# Reading a minibinder's interface with a glyoxalase-related protein

The starting binder covers two patches on its target, a glyoxalase-related protein domain-containing protein from Alphaproteobacteria. One is a mostly helical patch near the N-terminus, where leucines lie among glutamines. The other, later in the chain, mixes phenylalanines and valines with charged residues.

Target sequence: MTIDEAKAQAKALRAGLLTQGTPISHAQALELVAKQQGAKDWNTLHARLALRNTPPELALGDRVRGRYLGQPFAGKVVGLSGPAGHRQVEIRFDAPVDVVKFESFSNLRHQVRATIDENGRSHRHTSDGVPQLIVQREGG

Starting minibinder, 90 residues: SKEEARLYRRIIRSLKRIIKQKERELRILMKHAKKQDAGEKDPAVEAAAAVIEARFNPDDSLEIKIIELARQLENFENNLKVVESLLAAQ

Backbone model:
């Protein structure tokens, strides 16, 4: 989970509850997200996520991990081009990623192509403002 | 505290309603997608799907909207589990 994802989840929780007539503060929503992630409070979660700084630059053949459309993955960089900040990356997943987990349905993806910034985040975002792809070099 | 417990119970009831609504919506979008793939026309399903799709980026495909809605549902389910645990600890 990234700081951006955590904030988006808090915003969505707060907005959802408001539609049901149960308003909570922004701070209360952040605290609930922090507890969901196993942290005692938001300051603790934020500090943990802030320590996950800019990943090392990706290279062709690198082992990588991350999230694609909200689902975790591991894989390998099989294509890489373009300048820093606007890298076109192609990642082959080690195992198919099921991007829909609902009842008996599935939607398996075997690879992804995206343009990523220097932090390994795609420029394309979901409707709630989360990058569709978040990738980092699998560290040793 | 008694005040926290009351708030958690309200949140739990609200989350359960949200989850049920998201499940119904996801079933509608998946039904719409099946009918599109089959070339079938169903004006009632099309109308219901359009209301749901209006809450998403119009440039995104139906497939992407289904993926996003499924993720939204999962997040609310996880929120429910957390708040239920917090209430039980009261």
């Amino acid at each position: 989970m990234t700081i951006d994802e955590a904030k988006a989840q808090a915003k969505a929780l707060r907005a959802g509850l408001l539609t049901q007539g149960t308003p909570i503060s922004h701070a209360q929503a952040l605290e609930l997200v922090a507890k969901q992630q196993g942290a005692k409070d938001w300051n603790t979660l934020h500090a943990r996520l802030a320590l996950r700084n800019t990943p090392p630059e990706l290279a062709l053949g690198d082992r990588v991990r991350g999230r694609y459309l909200g689902q975790p993955f591991a894989g390998k960089v099989v294509g890489l081009s373009g300048p820093a900040g606007h890298r076109q990356v192609e990642i082959r997943f080690d195992a198919p990623v099921d991007v829909v987990k609902f009842e008996s349905f599935s939607n398996l993806r075997h690879q992804v192509r995206a343009t990523i910034d220097e932090n390994g985040r795609s420029h394309r975002h979901t409707s709630d403002g989360v990058p569709q792809l978040i990738v980092q070099r699998e560290g040793g | 505290s008694k005040e926290e417990a009351r708030l958690y119970r309200r949140i739990i009831r609200s989350l359960k309603r949200i989850i049920k609504q998201k499940e119904r919506e996801l079933r509608i979008l998946m039904k719409h997608a099946k009918k599109q793939d089959a070339g079938e026309k169903d004006p009632a399903v099309e109308a219901a799907a359009a209301v749901i799709e209006a809450r998403f980026n119009p440039d995104d495909s139906l497939e992407i909207k289904i993926i996003e809605l499924a993720r939204q549902l999962e997040n609310f389910e996880n929120n429910l589990k957390v708040v239920e645990s917090l209430l039980a600890a009261q």

The helical patch runs from target Gln9 to Gln36, while the second patch includes target Val100, Phe102 and Arg109. Binder helices 1 and 3 each reach both. All structures and binding changes here are a model's predictions, not measurements. Each candidate is made by editing the template, the best design so far.

## Helices 1 and 3 across both patches

Q: Binder Ser14 lies against target Gln20 and hydrogen-bonds to Thr22. Binder Arg27 meets target Phe102 and Glu103, and binder Val83 rests on target Leu32. What does S14Y + R27N + V83M do?

A: This candidate is expected to be a much weaker binder, and the model cannot place it reliably. Larger side chains at 14 and 83 may crowd the helical patch, but no single edit can be blamed.

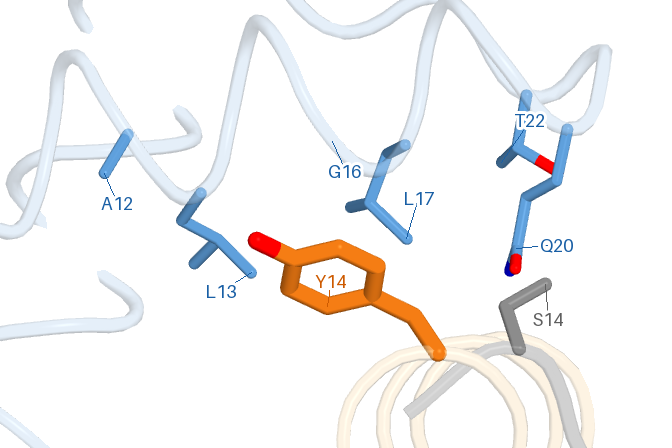
S14Y near target Leu17, Gln20 and Thr22, with the old side chain gray, the new one orange and target residues blue. Each close-up shows one of several predicted models, with close polar atoms joined by dashes; only those that persist from model to model count as bonds in the text.

Q: Binder Arg27, in helix 1, leans on target Phe102 and forms a salt bridge with Glu103. What happens with R27Q alone?

A: The edit is predicted to improve binding, and this candidate becomes the template. Gln27 only grazes target Phe102, while binder Glu63 gains packing against target Asn107. The salt bridge appears dispensable, though the contacts do not clearly explain the gain.

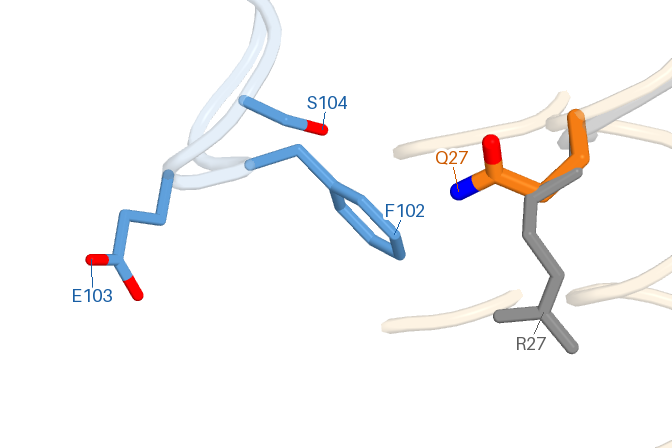
R27Q beside target Phe102, Glu103 and Ser104.

Q: In helix 3, binder Asn79 touches target Leu13 and hydrogen-bonds to Gln36. How does N79T fare?

A: Predicted binding is about the same, so the template stays. Thr79 keeps both contacts, suggesting that either small polar side chain fits. Elsewhere, binder Arg17 loses its hydrogen bond to target Gln20.

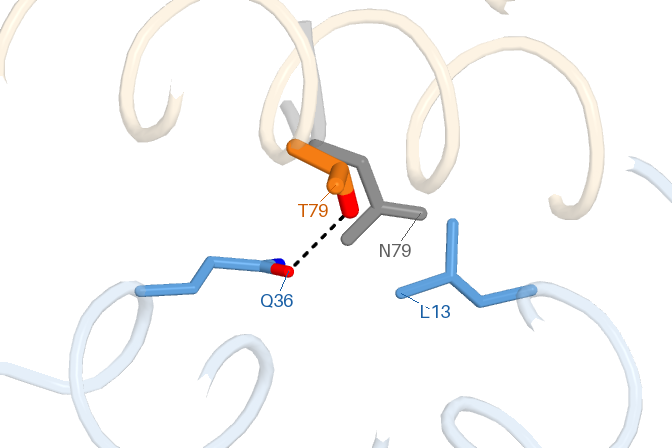
N79T with target Leu13 and Gln36.

Q: Binder Leu7 brushes target Gln28, binder Ser14 engages target Gln20 and Thr22, and binder Glu74 skims target Gln71. What follows from L7V + S14D + E74F?

A: Together they are predicted to impair binding greatly. Asp14 keeps the serine's contacts, while Val7 and Phe74 find no lasting partner. Binder Ile11 leaves target Ile24, and binder Arg17 and Asn79 lose their hydrogen bonds to target Gln20 and Gln36. A charge at 14 may unsettle the patch, although the other edits could contribute.

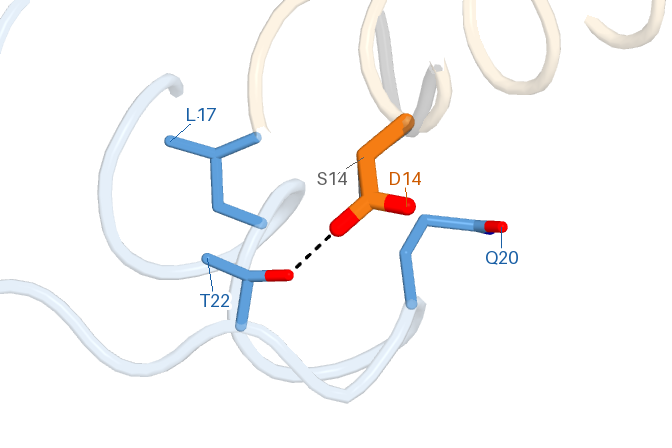
S14D near target Leu17, Gln20 and Thr22.

Q: Binder Ala48, in helix 2, has no regular contact with the target. Does A48E matter?

A: Binding is predicted to be essentially unchanged, and the edit is not kept. Glu48 also stays clear of the target, which probably explains why its charge is tolerated. Binder Glu63 loses its packing against target Asn107.

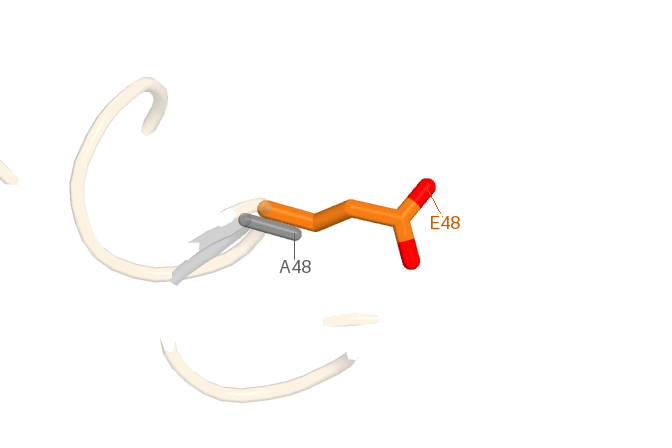
A48E, with no target residue close enough to draw.

## Around target Leu17 and Val100

Q: Binder Ile18, in helix 1, nestles against target Gly16, Leu17 and Gln20. What does I18Y bring?

A: The candidate is expected to be a weaker binder. Tyr18 still meets target Gly16 and Gln20 but loses Leu17, and a new hydrogen bond from binder Arg17 to the target's Gln20 backbone does not compensate. Branched isoleucine probably fits against the leucine better than a long, flat ring.

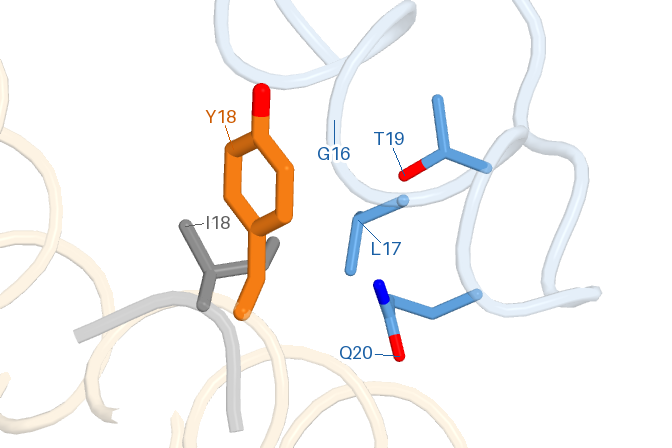
I18Y with target Gly16, Leu17, Thr19 and Gln20.

Q: Binder Arg10 hydrogen-bonds to the backbone of target Gly21. Asp60, in a binder loop, pairs with target Arg124 and Gln132, and binder Ile67 covers target Leu69, Val99 and Val100. What about R10L + D60E + I67V?

A: Predicted binding hardly moves, and the template stands. Leu10 only brushes target Thr22, Glu60 keeps the salt bridge but not the hydrogen bond, and Val67 retains the isoleucine's partners. New contacts, binder Gln27 with target Glu103 and binder Ile66 with target Val100, may offset the losses.

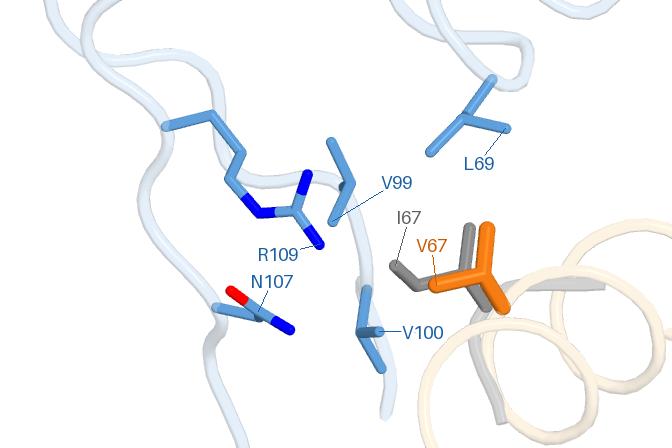
I67V beside target Leu69, Val99 and Val100.

Q: Further along helix 1, binder Met30 rests on target Phe105. How does M30Q compare?

A: It is expected to bind about as well and is not carried forward. Gln30 lies against target Phe102 instead, so one aromatic partner may substitute for another.

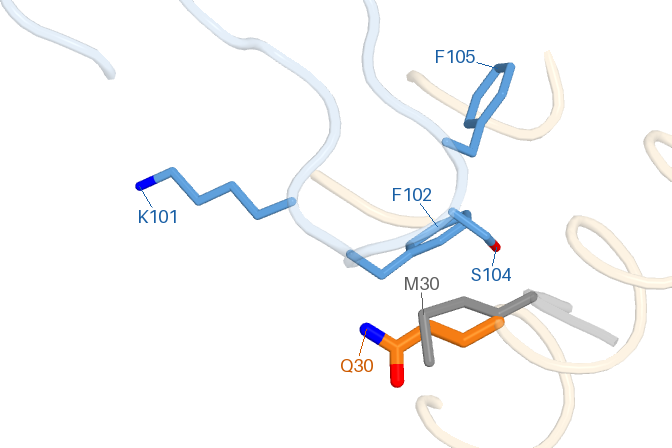
M30Q near target Phe102 and Phe105.

Q: Binder Arg17 hydrogen-bonds to target Gln20, while binder Arg55 and Phe56, where helix 2 ends, lightly touch target Ser127. What comes of R17L + R55I + F56Y?

A: No real change in binding is predicted, and the template stays. Leu17 merely grazes target Gln20, Ile55 has no stable contact, and Tyr56 settles against target Ser127. Binder Ala70 also reaches target Phe102. The lost hydrogen bond is either minor or balanced by the new packing.

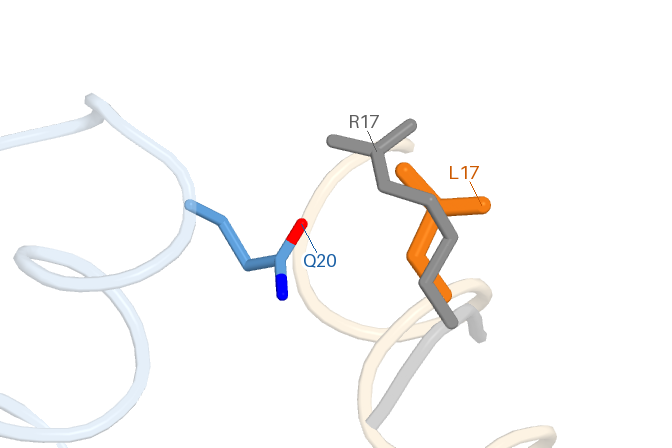
R17L beside target Gln20.

Q: Binder Ile11, within helix 1, sits against target Leu17 and Ile24. What is the effect of I11P?

A: It is predicted to impair binding severely, and no trustworthy arrangement of the complex emerges. Proline lacks the backbone hydrogen-bond donor that a helix uses, so it probably distorts helix 1 as well as removing the isoleucine's nonpolar contacts.

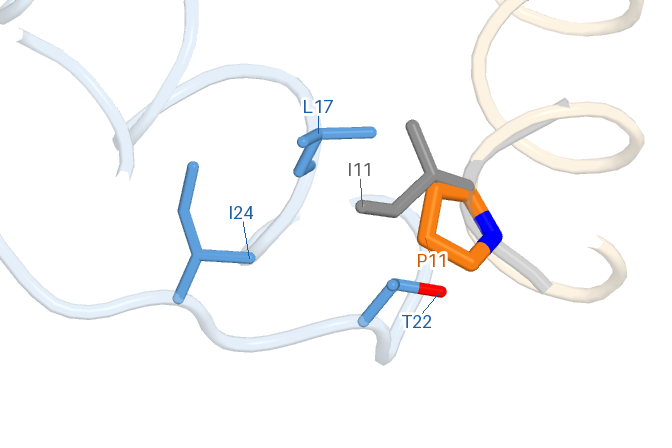
I11P with target Leu17, Thr22 and Ile24.

Q: Binder Ile18 meets target Gly16, Leu17 and Gln20, binder Phe56 skims target Ser127, and binder Ile67 covers target Leu69, Val99 and Val100. Where does I18W + F56V + I67V land?

A: This is expected to be a far weaker binder. Trp18 loses target Leu17, Val56 has no lasting partner, and Val67 loses target Val100, which binder Ile66 picks up. Hydrogen bonds rearrange around target Gln20, and binder Asn75 and Phe76 leave target Gln9 and Ala12. Tryptophan is the likeliest cause, since it echoes I18Y and I67V is tolerated in another combination, but it is not tested alone.

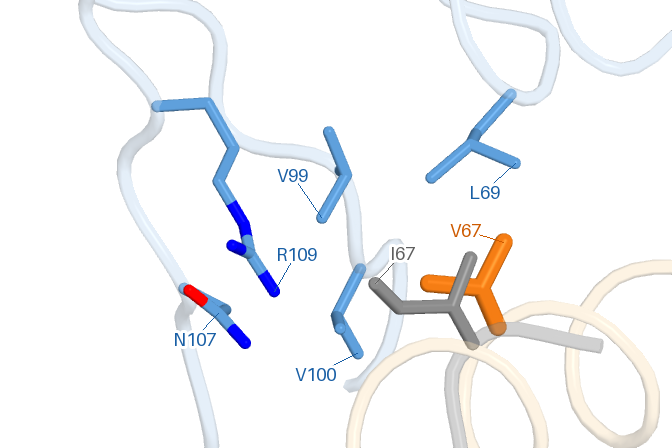
I67V among target Leu69, Val99, Val100, Asn107 and Arg109.

Q: Binder Ile18 lies by target Leu17, and binder Met30 on target Phe105. Binder Glu63, in helix 3, hydrogen-bonds to target Asn107 and forms a salt bridge with Arg109. What does I18D + M30T + E63Q yield?

A: The edits are predicted to impair binding sharply, leaving the binder's position uncertain. Burying an aspartate against a leucine would be costly, which makes I18D a plausible cause, though the three effects cannot be separated.

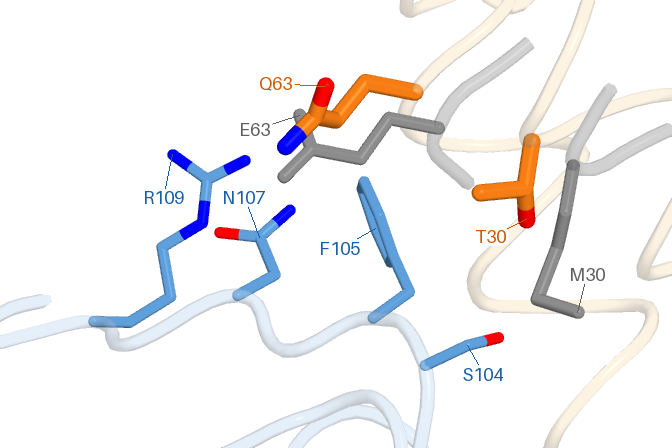
E63Q and M30T near target Ser104, Phe105, Asn107 and Arg109.

## Charged positions in and around the interface

Q: Binder Arg6, early in helix 1, has no consistent target partner. What does R6K change?

A: Predicted binding stays level, and the template keeps arginine. Lys6 has no partner either and preserves the positive charge, so the target probably sees little difference.

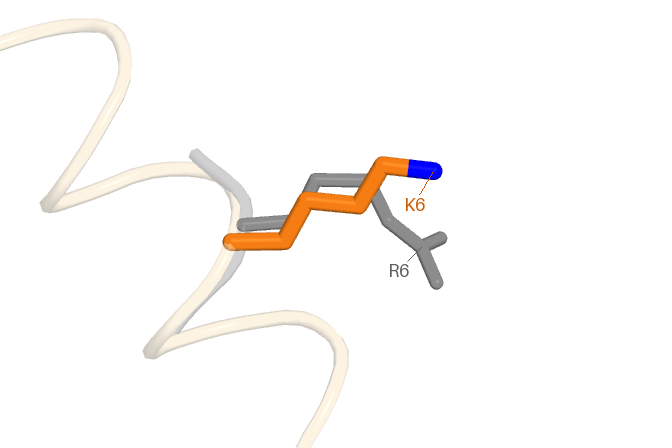
R6K, with no target residue within drawing range.

Q: Binder Glu74, in helix 3, just reaches target Gln71. How does the shorter side chain of E74D do?

A: The candidate is expected to bind much as before and is set aside. Asp74 loses that faint contact, which seems to contribute little.

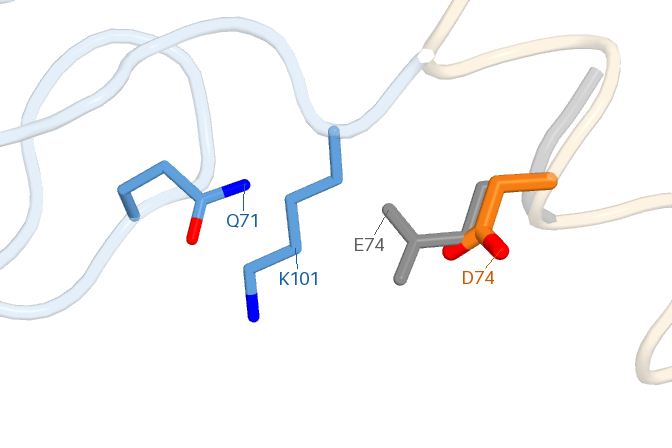
E74D with target Gln71 and Lys101.

Q: Binder Met30 touches target Phe105, binder loop residue Asn57 has no regular partner, and binder Glu63 engages target Asn107 and Arg109. What results from M30K + N57D + E63R?

A: This candidate is expected to be a stronger binder and becomes the template. Yet none of the new side chains holds a contact with the target. The modelled binder lets go of the second patch and stays on the helical one, although binder Asn75 leaves target Gln9 and binder Asn79 loses its hydrogen bond to target Gln36.

Arginine at 63 would repel target Arg109, and lysine at 30 is less hydrophobic than methionine, so the edits may favor one well-defined placement over a stretch across two patches. That is an inference, and no edit earns the credit alone.

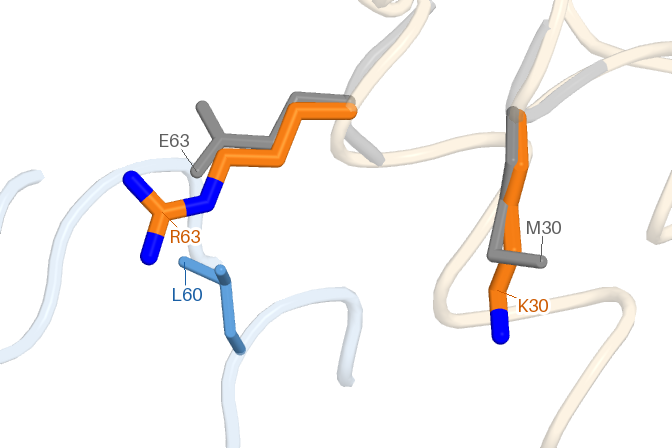
E63R and M30K near target Leu60, with the old binder laid onto the new pose.

## The helical patch and its surroundings

Q: Binder Leu15 rests on target Leu17, binder Ile67 now has no stable partner, and binder Leu86 lies along target Lys35. What happens with L15F + I67R + L86R?

A: The combination is predicted to impair binding. Phe15 reaches target Leu13 as well as Leu17, and binder Asn79 gains packing with target Gln36, but binder Ile18 loses target Leu17. Arg67 brushes target Ala59 and Leu60, while Arg86 stays against target Lys35, bringing like charges together. Either that repulsion or displacement of Ile18 could be responsible.

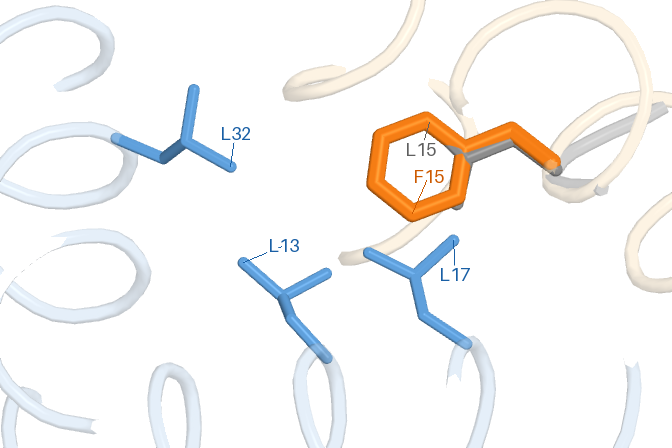
L15F with target Leu13, Leu17 and Leu32.

Q: Binder Gln72, in helix 3, makes no persistent target contact. Does Q72A shift anything?

A: Expected binding is about equal, and the template holds. Ala72 is also out of contact, which likely explains the indifference, although binder Arg63 now meets target Leu60.

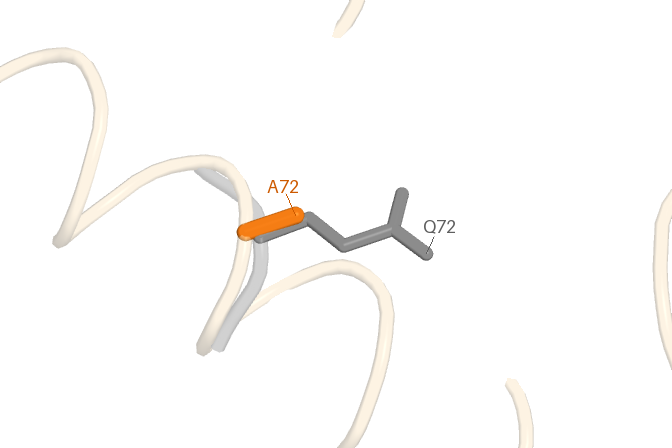
Q72A, with no target residue near enough to show.

Q: In this template, binder Arg6 still lacks a target partner. How does R6K fare here?

A: It is again predicted to leave binding about the same and is not kept. Lys6 stays off the target, as expected of a position outside the interface.

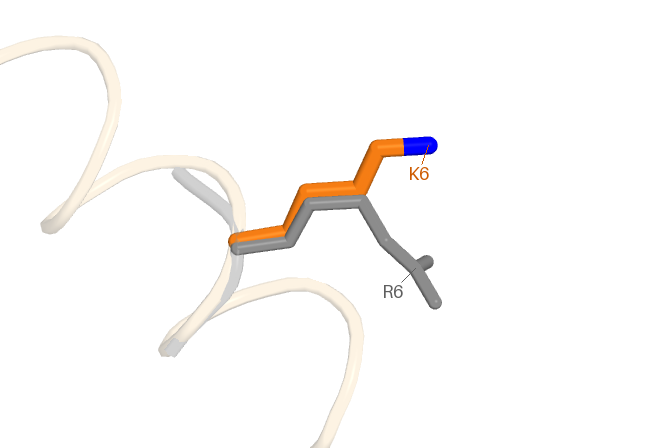
R6K, with the old binder laid onto the new pose and no target residue close enough to draw.

## The whole interface

The best design carries R27Q + M30K + N57D + E63R. It is expected to be a much stronger binder than the starting design, and its interface is modelled with confidence.

Final sequence: SKEEARLYRRIIRSLKRIIKQKERELQILKKHAKKQDAGEKDPAVEAAAAVIEARFDPDDSLRIKIIELARQLENFENNLKVVESLLAAQ

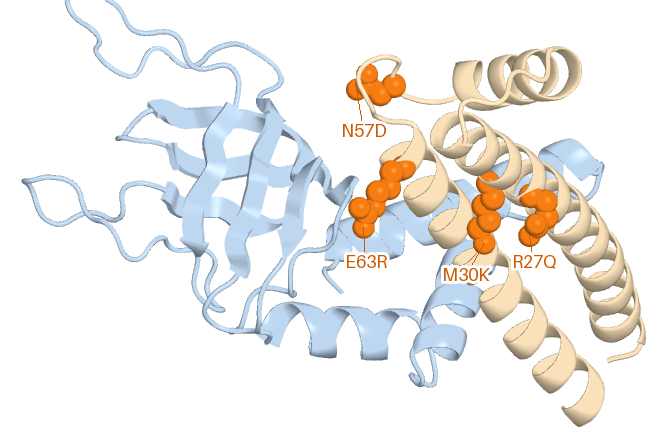
The final complex, with the target pale blue, the binder pale orange and side chains that differ from the start as orange spheres.

The predictions favor a binder focused on the target's helical patch. In helix 1, aliphatic Ile11, Leu15 and Ile18 surround target Leu17. Small, polar binder Ser14 hydrogen-bonds to target Thr22, which binder Arg10 also touches, while binder Arg17 makes a seemingly replaceable hydrogen bond to target Gln20.

In helix 3, nonpolar binder Phe76 and Val83 cover target Gly16 and Leu32, and binder Val82 and Leu86 lie along target Lys35. Binder Asn78 meets target Gln36, and position 79, against target Leu13, accepts asparagine or threonine in the template where it is tested. Several of these roles rest on modelled contacts alone.

The predictions disfavor proline at 11 and an aromatic ring at 18. Less certainly, because the edits come in groups, they disfavor aspartate at 14 or 18, extra bulk at 14, 15 or 83, and a positive charge facing target Lys35. They give no reason to preserve the salt bridges to target Glu103 and Arg109, since each predicted gain in binding comes with the loss of one.